The target is an Lsr2-like DNA bridging protein, possibly a single domain of it: MARRTIELLTDDLDGSDGDGVATVTFALQGTTWEIDLSPENAAQLDQLLQPYMDAGRRVKQPRRRRSGSL

The starting design is a 91-residue minibinder: SPGMLADFMERLGFRRAAEAQRRMDRAAEEALKTGDVEPARRAFEEVVRAAREFAERNPKMRKAARLMGALAELHFEFDLGKVREAKRRQQ

The predicted pose of the binder on its target:
């Protein structure tokens, strides 16, 4: 029998646990966040951010490490 | 959409922060007419304080409180931008 480690996540905002809780990454005014969210909370966060994303311009993921000499 | 952030705060248990956020949203709407952003800024400071106090009583909510504060700040900065643009168009 092969062993697999399955990481079960709890929503960081309300403590709920259930299928579909996943890590979401986003940046907010220069700070990068990683947060574990249920699908419902992720959708609500996306809806909250949508007006700002609509007004803004999407930027590719910046390279972060050891790239100061480009 | 108006009220969505306050509703999110309230659903997560941040009742005082949600009330302050609603005051912030109303004060920002008034600032579009008056140009006076200080009532909205004061309400924003209340949101941050209320979220922090909730997290002090509920330490497991500390990450959520930081996120609520960051979202309120983003919302406030956008409101300030709208007021500045409205004042520019009147000149």
């Amino acid at each position: 029998m092969a062993r697999r480690t399955i990481e079960l996540l709890t929503d960081d905002l309300d403590g709920s646990d259930g299928d579909g809780v996943a890590t979401v990454t986003f940046a907010l005014q220069g700070t990068t966040w990683e947060i574990d969210l249920s699908p419902e909370n992720a959708a609500q966060l996306d809806q909250l951010l949508q007006p700002y994303m609509d007004a803004g311009r999407r930027v590719k993921q910046p390279r972060r490490r050891r790239s100061g000499s480009l | 959409s108006p009220g969505m952030l306050a509703d999110f705060m309230e659903r997560l248990g941040f009742r005082r922060a949600a009330e302050a956020q609603r005051r912030m949203d109303r004060a920002a709407e008034e600032a579009l007419k008056t140009g006076d952003v200080e009532p909205a800024r004061r309400a924003f400071e209340e949101v941050v304080r209320a979220a922090r106090e909730f997290a002090e009583r509920n330490p497991k909510m500390r990450k959520a409180a930081r996120l609520m504060g960051a979202l309120a700040e983003l919302h406030f900065e956008f409101d300030l931008g709208k007021v500045r643009e409205a004042k520019r168009r009147q000149q």

Every structure and outcome described here is a computed prediction, with no experimental test behind it.

The first round makes Arg11Asn/Lys63Arg/His75Phe in the binder. Arg11 grazes target Gln44, Lys63 lies against target Ile35 and forms a salt bridge with Asp12, and His75 hydrogen-bonds to target Tyr52. The variant scores below the starting design, which remains the incumbent. Arg63 keeps the salt bridge but leaves Ile35, Phe75 meets Tyr52 without a hydrogen bond, and binder Phe78 loses target Ala55. Any of these losses could contribute.

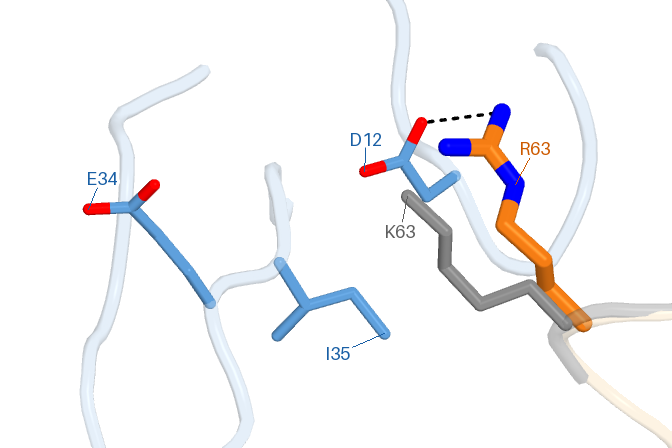
Lys63Arg near target Asp12, Glu34 and Ile35, with the old side chain gray, the new one orange and target residues blue. The close-ups each come from a single predicted structure, whose polar contacts are dashed; only those that persist from model to model count as bonds in the text.

Next comes Phe8Trp/Lys33Arg/Val37Thr. Phe8, on the binder's first helix, rests on target Leu13, Gln44 and Leu48; the other two make no lasting contact. Predicted binding is stronger, and this becomes the incumbent. Trp8 keeps those partners, reaches target Leu45 and hydrogen-bonds to Asn41. The indole, larger than a phenyl ring and carrying an NH donor, is the likeliest source of the gain, though it is not tested alone.

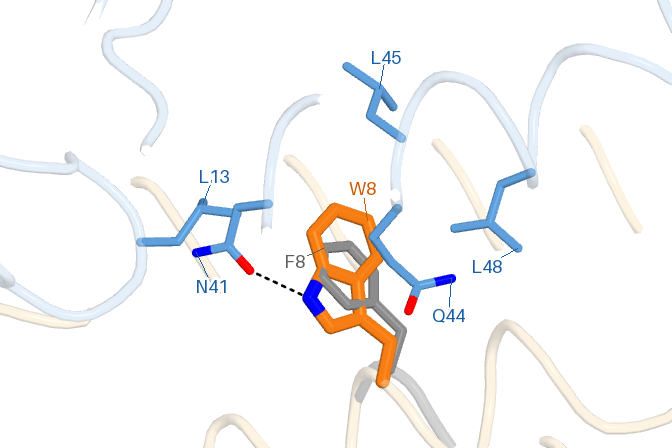
Phe8Trp among target Leu13, Asn41, Gln44, Leu45 and Leu48.

Ala64Trp/Leu67Val/His75Val alters the fourth helix, where Ala64 touches target Leu13, Leu67 sits among Leu13, Phe26 and Trp33, and His75 bonds to Tyr52. Computed binding goes down sharply, and the complex can no longer be placed reliably. Tryptophan may not fit in an alanine's space, and valine both shortens the reach at 67 and suits a helix less well.

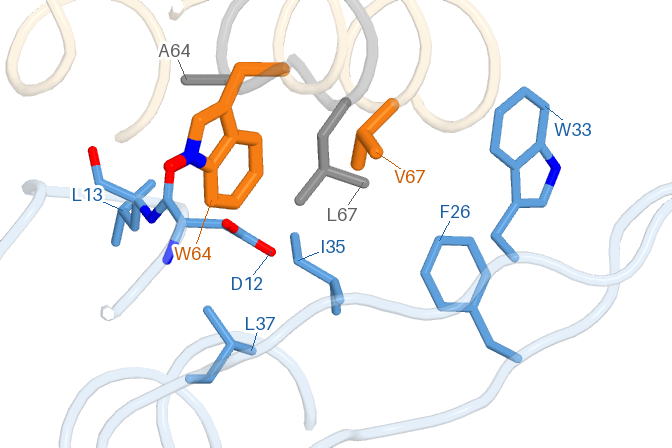
Leu67Val and Ala64Trp near target Leu13, Phe26 and Trp33.

In Gln21Tyr/Glu73Arg/His75Arg, Gln21 is off the interface, Glu73 lies against target Gln29, and His75 again has its bond to Tyr52. The variant is superior by the score and takes over as incumbent. Arg73 still meets Gln29, Arg75 only brushes Tyr52, and binder Phe78 loses target Ala55. The contacts do not explain the gain, but the histidine's hydrogen bond appears dispensable.

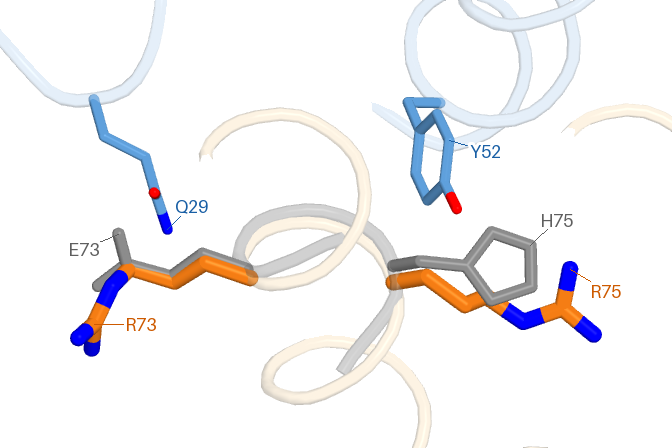
Glu73Arg and His75Arg beside target Gln29 and Tyr52.

The following round is Met4Ala/Arg66Lys/Leu67Met. Met4 covers target Gln47 and Leu48, Arg66 lies on Trp33, and Leu67 occupies the Leu13, Phe26 and Trp33 cluster. Predicted binding is weaker, so the swaps are dropped. Ala4 hardly reaches the target, Lys66 stays on Trp33, and Met67 trades Trp33 for Ile35 and Leu45. Branched leucine may fit this aromatic patch better than flexible methionine does.

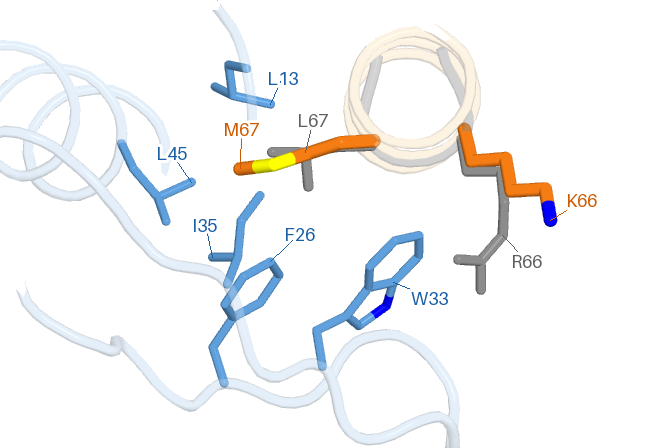
Leu67Met and Arg66Lys with target Leu13, Phe26, Trp33, Ile35 and Leu45.

Met4Leu/Trp8Lys/Ala70Glu replaces the methionine on target Gln47 and Leu48, the tryptophan spanning Leu13 and the Asn41 to Leu48 helical face, and the alanine against Trp33. It scores far below the incumbent. Leu4 and Glu70 retain their partners, and Lys8 hydrogen-bonds to Asn41 and Gln44 but abandons the leucines. Binder Arg11 also loses a hydrogen bond to target Gln44, and Leu67 comes off Leu13. Polar bonds probably cannot repay the lost hydrophobic burial, and a carboxylate beside Trp33 may add to the cost.

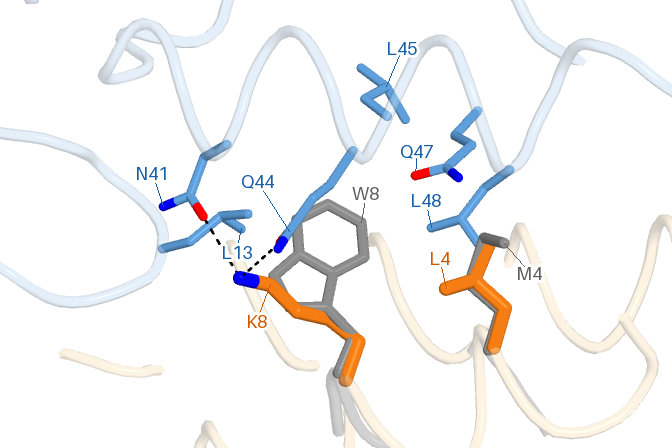
Trp8Lys and Met4Leu near target Leu13, Asn41, Gln44, Gln47 and Leu48.

With Leu12Pro/Leu67Met/Ala70Gly, the residues replaced are Leu12 on target Leu13, Leu67 in the cluster beside it, and Ala70 on Trp33. The combination is expected to hurt badly, and no dependable binding mode emerges. Proline and glycine both tend to destabilize helices, so the two contacting helices may suffer at once.

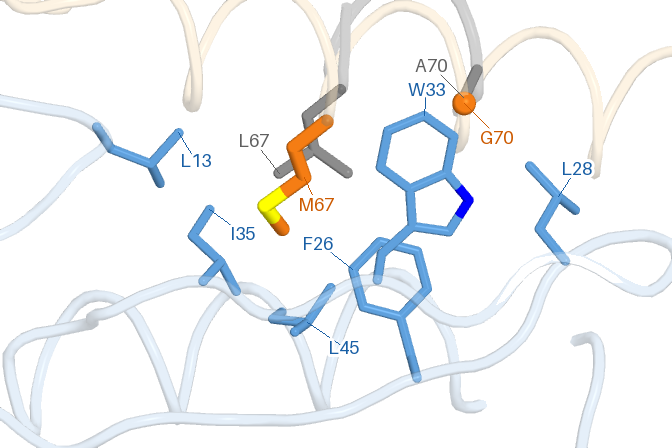
Leu67Met and Ala70Gly near target Leu13, Phe26, Leu28 and Trp33.

Arg66His/Leu67Met/Arg73Lys follows. Both Arg66 and Leu67 touch target Trp33, while Arg73 touches Gln29. The result is inferior by the score. His66 remains on Trp33, Lys73 nearly leaves Gln29, and binder Leu74 loses target Leu28. Met67 again shifts from Trp33 toward Ile35 and Leu45, which adds to the suspicion against it, although position 66 has changed alongside it both times this shift appears.

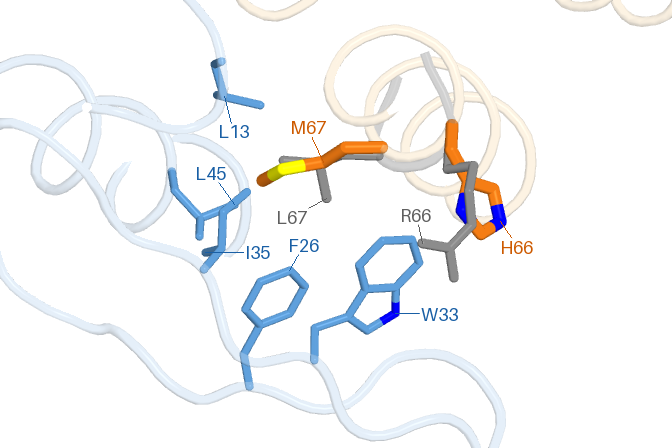
Leu67Met and Arg66His with target Leu13, Phe26, Trp33, Ile35 and Leu45.

Then comes Leu12His/Lys60His/Ala70Leu. Leu12 contacts target Leu13, Lys60 skims Asp12 from a loop, and Ala70 faces Trp33. Computed binding falls a long way. Yet the interface gains contacts: His12 adds target Asp14 and a hydrogen bond to Asn41, Leu70 adds Phe26 and Leu28, and binder Met61, Leu67 and Phe78 make further ones. These do not account for the loss; crowding at 70 or a polar ring against Leu13 might.

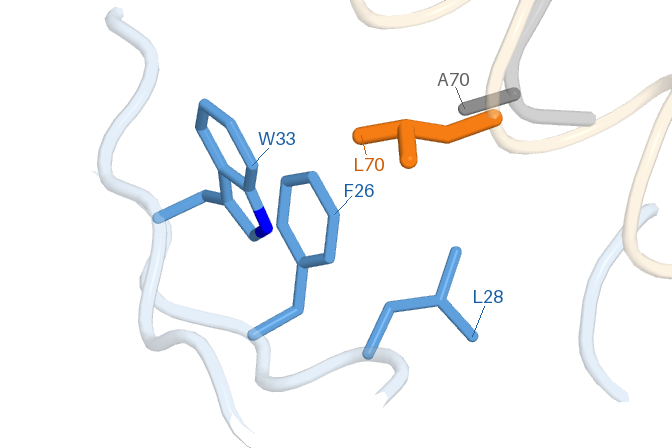
Ala70Leu facing target Phe26, Leu28 and Trp33.

Leu71Lys/Arg73Tyr/Phe78Met works along the fourth helix, where Leu71 meets target Leu45, Arg73 meets Gln29 and Phe78 meets Tyr52. Predicted binding is much weaker, and the binder's placement becomes uncertain. A charge driven into the leucine-rich surface opposite 71 is the most plausible cause.

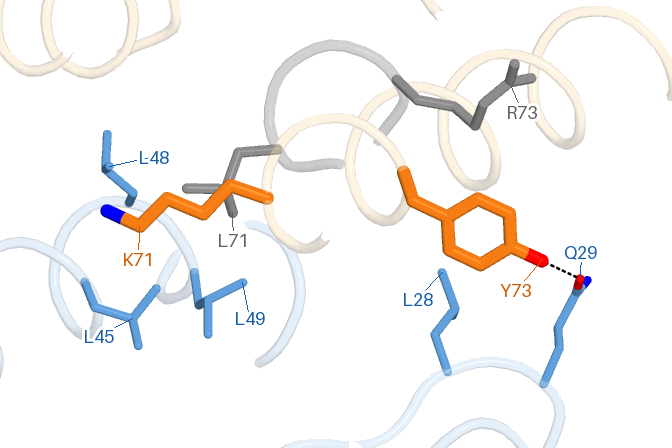
Leu71Lys and Arg73Tyr near target Leu28, Gln29, Leu45, Leu48 and Leu49.

Met4Ala/Trp8Phe/Arg75His trims the methionine on target Gln47 and Leu48 and restores two starting residues, replacing the Trp8 that bonds to Asn41 and the Arg75 that brushes Tyr52. It scores below the incumbent. Ala4 makes only glancing contact, and Phe8 gives up Asn41 and Leu45. His75 recovers its bond to Tyr52 and binder Met61 settles on target Leu13, apparently without compensating. This fits a preference for tryptophan at 8.

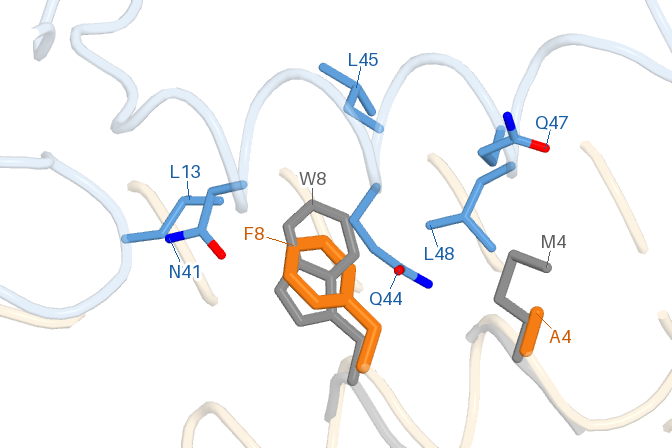
Trp8Phe and Met4Ala near target Leu13, Asn41, Leu45, Gln47 and Leu48.

In Met4Ala/Phe44Tyr/Arg73Glu, Met4 starts on target Gln47 and Leu48, binder Phe44 has no stable target contact, and Arg73 lies on target Gln29. Computed binding is essentially unchanged, and the incumbent stays. Ala4 and Glu73 both all but lose touch with the target. Unless opposing effects cancel, neither Met4 nor the charge at 73 matters much, which points to the accompanying swaps in the earlier Met4Ala rounds.

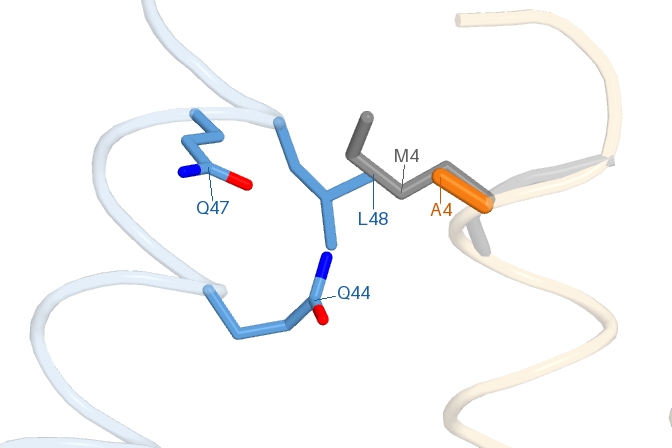
Met4Ala opposite target Gln44, Gln47 and Leu48.

Leu12Asn/Leu67Ala/Ala70Ile changes the leucine on target Leu13, the leucine among Leu13, Phe26 and Trp33, and the alanine on Trp33. The variant is far inferior by the score, with no trustworthy arrangement of the complex. The first two swaps remove hydrophobic cover from Leu13, while isoleucine probably adds bulk where there is little room.

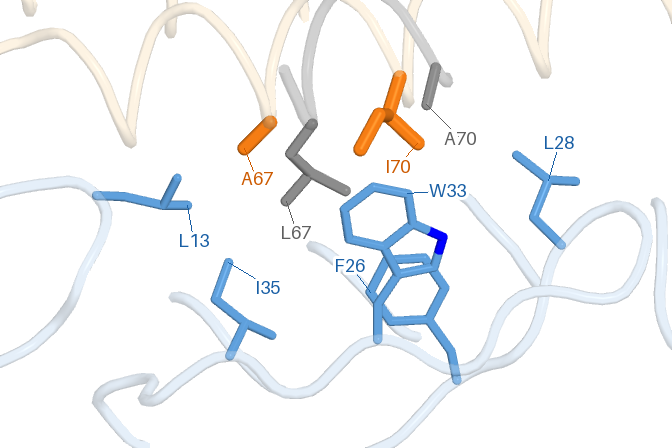
Leu67Ala and Ala70Ile near target Leu13, Phe26, Leu28 and Trp33.

The next set is Met4Trp/Ala70Tyr/Arg73Met, at positions touching target Gln47 and Leu48, Trp33, and Gln29, respectively. Predicted binding weakens greatly, and the docking is unresolved. Either large ring could obstruct the interface. Every round that changes Ala70 has fared very poorly, making tyrosine a suspect, though never an isolated one.

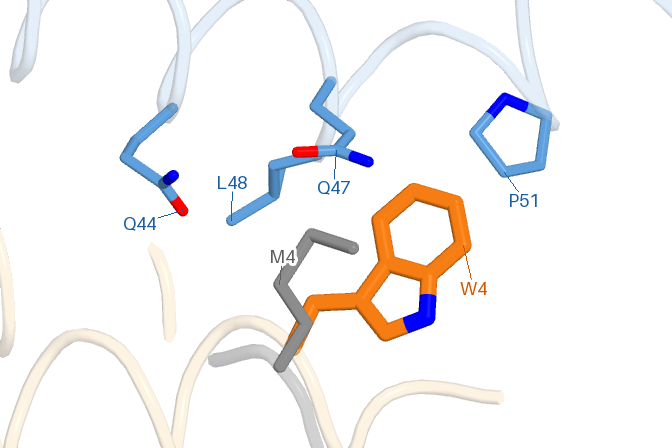
Met4Trp near target Gln44, Gln47, Leu48 and Pro51.

Met4Thr/Arg66Ile/Leu74Lys replaces Met4 on target Gln47 and Leu48, Arg66 on Trp33, and Leu74 between Leu28 and Tyr52. It scores well below the incumbent and yields no credible bound structure. Since position 4 seems to tolerate a small residue, the likelier problems are a charge in the nonpolar site at 74 or a β-branched side chain at 66.

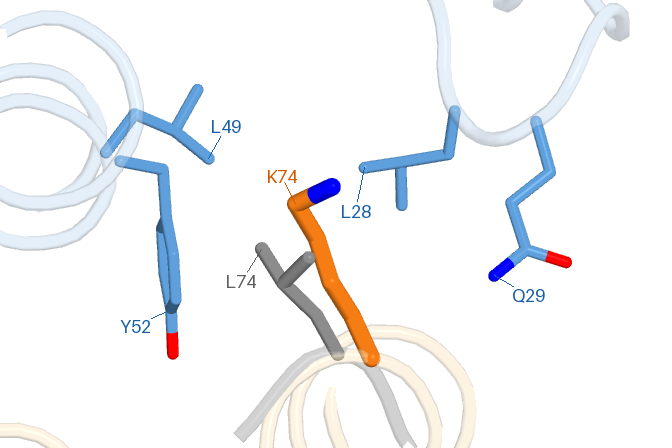
Leu74Lys near target Leu28, Gln29, Leu49 and Tyr52.

In Met61Lys/Lys63Met/Glu77Asp, the loop residue Met61 grazes target Leu13, Lys63 holds the salt bridge to Asp12, and Glu77 just reaches Gln29. Computed binding goes up, and the variant becomes the incumbent. Met63 loses the salt bridge but lies across Asp12, Trp33 and Ile35, Asp77 hydrogen-bonds to Gln29, and Lys61 only skims Leu13 and Asp14. Binder Leu71 picks up target Leu28 as Leu74 shifts from it to Gln29. Nonpolar packing on the target's strands may be worth more than the ion pair, though the new hydrogen bond could share the credit.

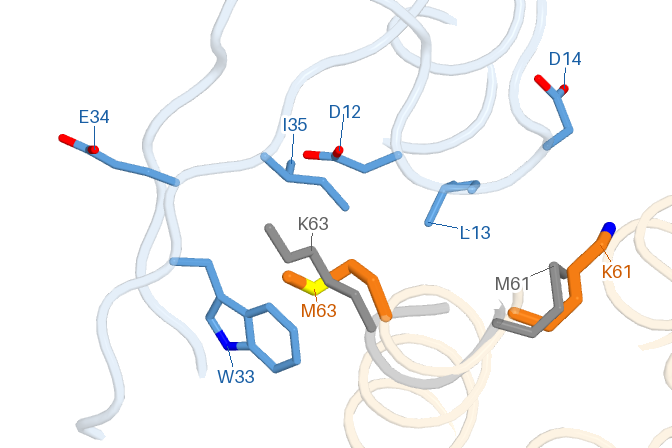
Lys63Met and Met61Lys near target Asp12, Leu13, Asp14, Trp33 and Ile35.

Arg11Tyr/Arg75Lys/Phe78Leu takes on the arginine bonded to target Gln44 and two neighbors of Tyr52, the glancing Arg75 and the closely packed Phe78. These swaps are expected to hurt, and are not kept. Tyr11 loses the bond and only brushes target Asp14, Glu40 and Asn41. Lys75 and Leu78 meet Tyr52 much as their predecessors did, but binder Leu74 comes away from it. The missing bond and thinner cover on Tyr52 are both plausible costs.

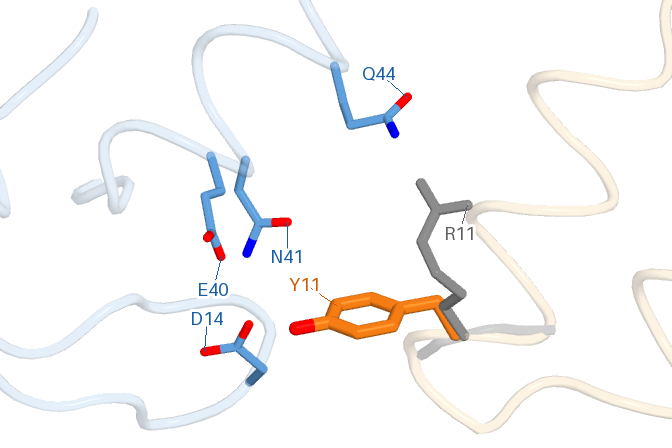
Arg11Tyr near target Asp14, Glu40, Asn41 and Gln44.

Arg11Gln/Met63Leu/Leu74Asn replaces Arg11 with its bond to target Gln44, Met63 across Asp12, Trp33 and Ile35, and Leu74 on Gln29 and Tyr52. Predicted binding is far weaker, and the bound orientation is in doubt. Asparagine at 74, like lysine earlier, puts a polar group where leucine shields Tyr52, a reasonable explanation that cannot be separated from the other swaps.

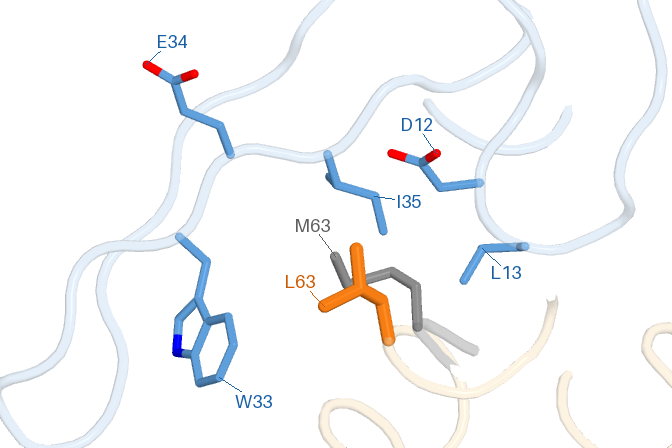
Met63Leu near target Asp12, Leu13, Trp33 and Ile35.

The best design is therefore the incumbent carrying Phe8Trp/Lys33Arg/Val37Thr, Gln21Tyr/Glu73Arg/His75Arg and Met61Lys/Lys63Met/Glu77Asp. It scores far above the start, and its interface is modelled with confidence.

Its sequence is: SPGMLADWMERLGFRRAAEAYRRMDRAAEEALRTGDTEPARRAFEEVVRAAREFAERNPKKRMAARLMGALARLRFDFDLGKVREAKRRQQ

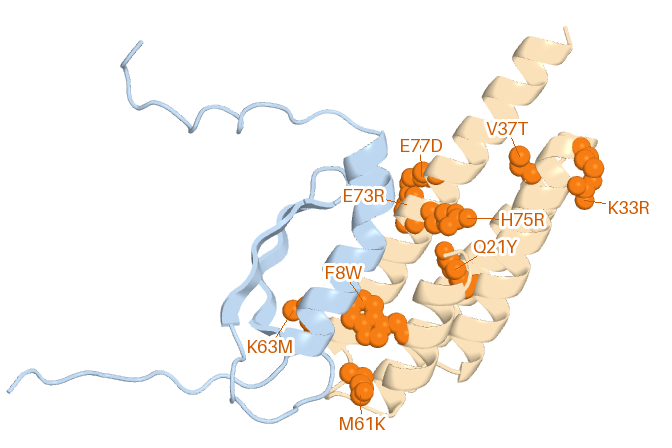
The final complex, with the target pale blue, the binder pale orange and side chains that differ from the start as orange spheres.

For this target, the predictions favor a largely hydrophobic face built from the binder's first and fourth helices. On the first, they favor tryptophan at 8, covering target Leu13, Leu45 and Leu48 while bonding to Asn41, with leucines at 5 and 12 against Leu48 and Leu13. On the fourth, they favor methionine at 63 and leucine at 67 around target Trp33, with Arg66 alongside, small alanines at 64 and 70, leucines at 71 and 74, and phenylalanine at 78 on Tyr52. Polar side chains seem best at the rim, as with binder Arg11 to target Gln44 and Asp77 to Gln29. Position 73 looks tolerant, position 4 can apparently shrink, and neither the Asp12 salt bridge nor a hydrogen bond to Tyr52 appears necessary.

The predictions disfavor charged or polar replacements at 8, 12, 71 and 74, bulk at 64 and 70, shorter or more flexible residues at 67, and proline or glycine in the contacting helices. Because swaps always come in groups, these preferences are inferred from patterns across rounds, and added contacts alone do not guarantee stronger predicted binding.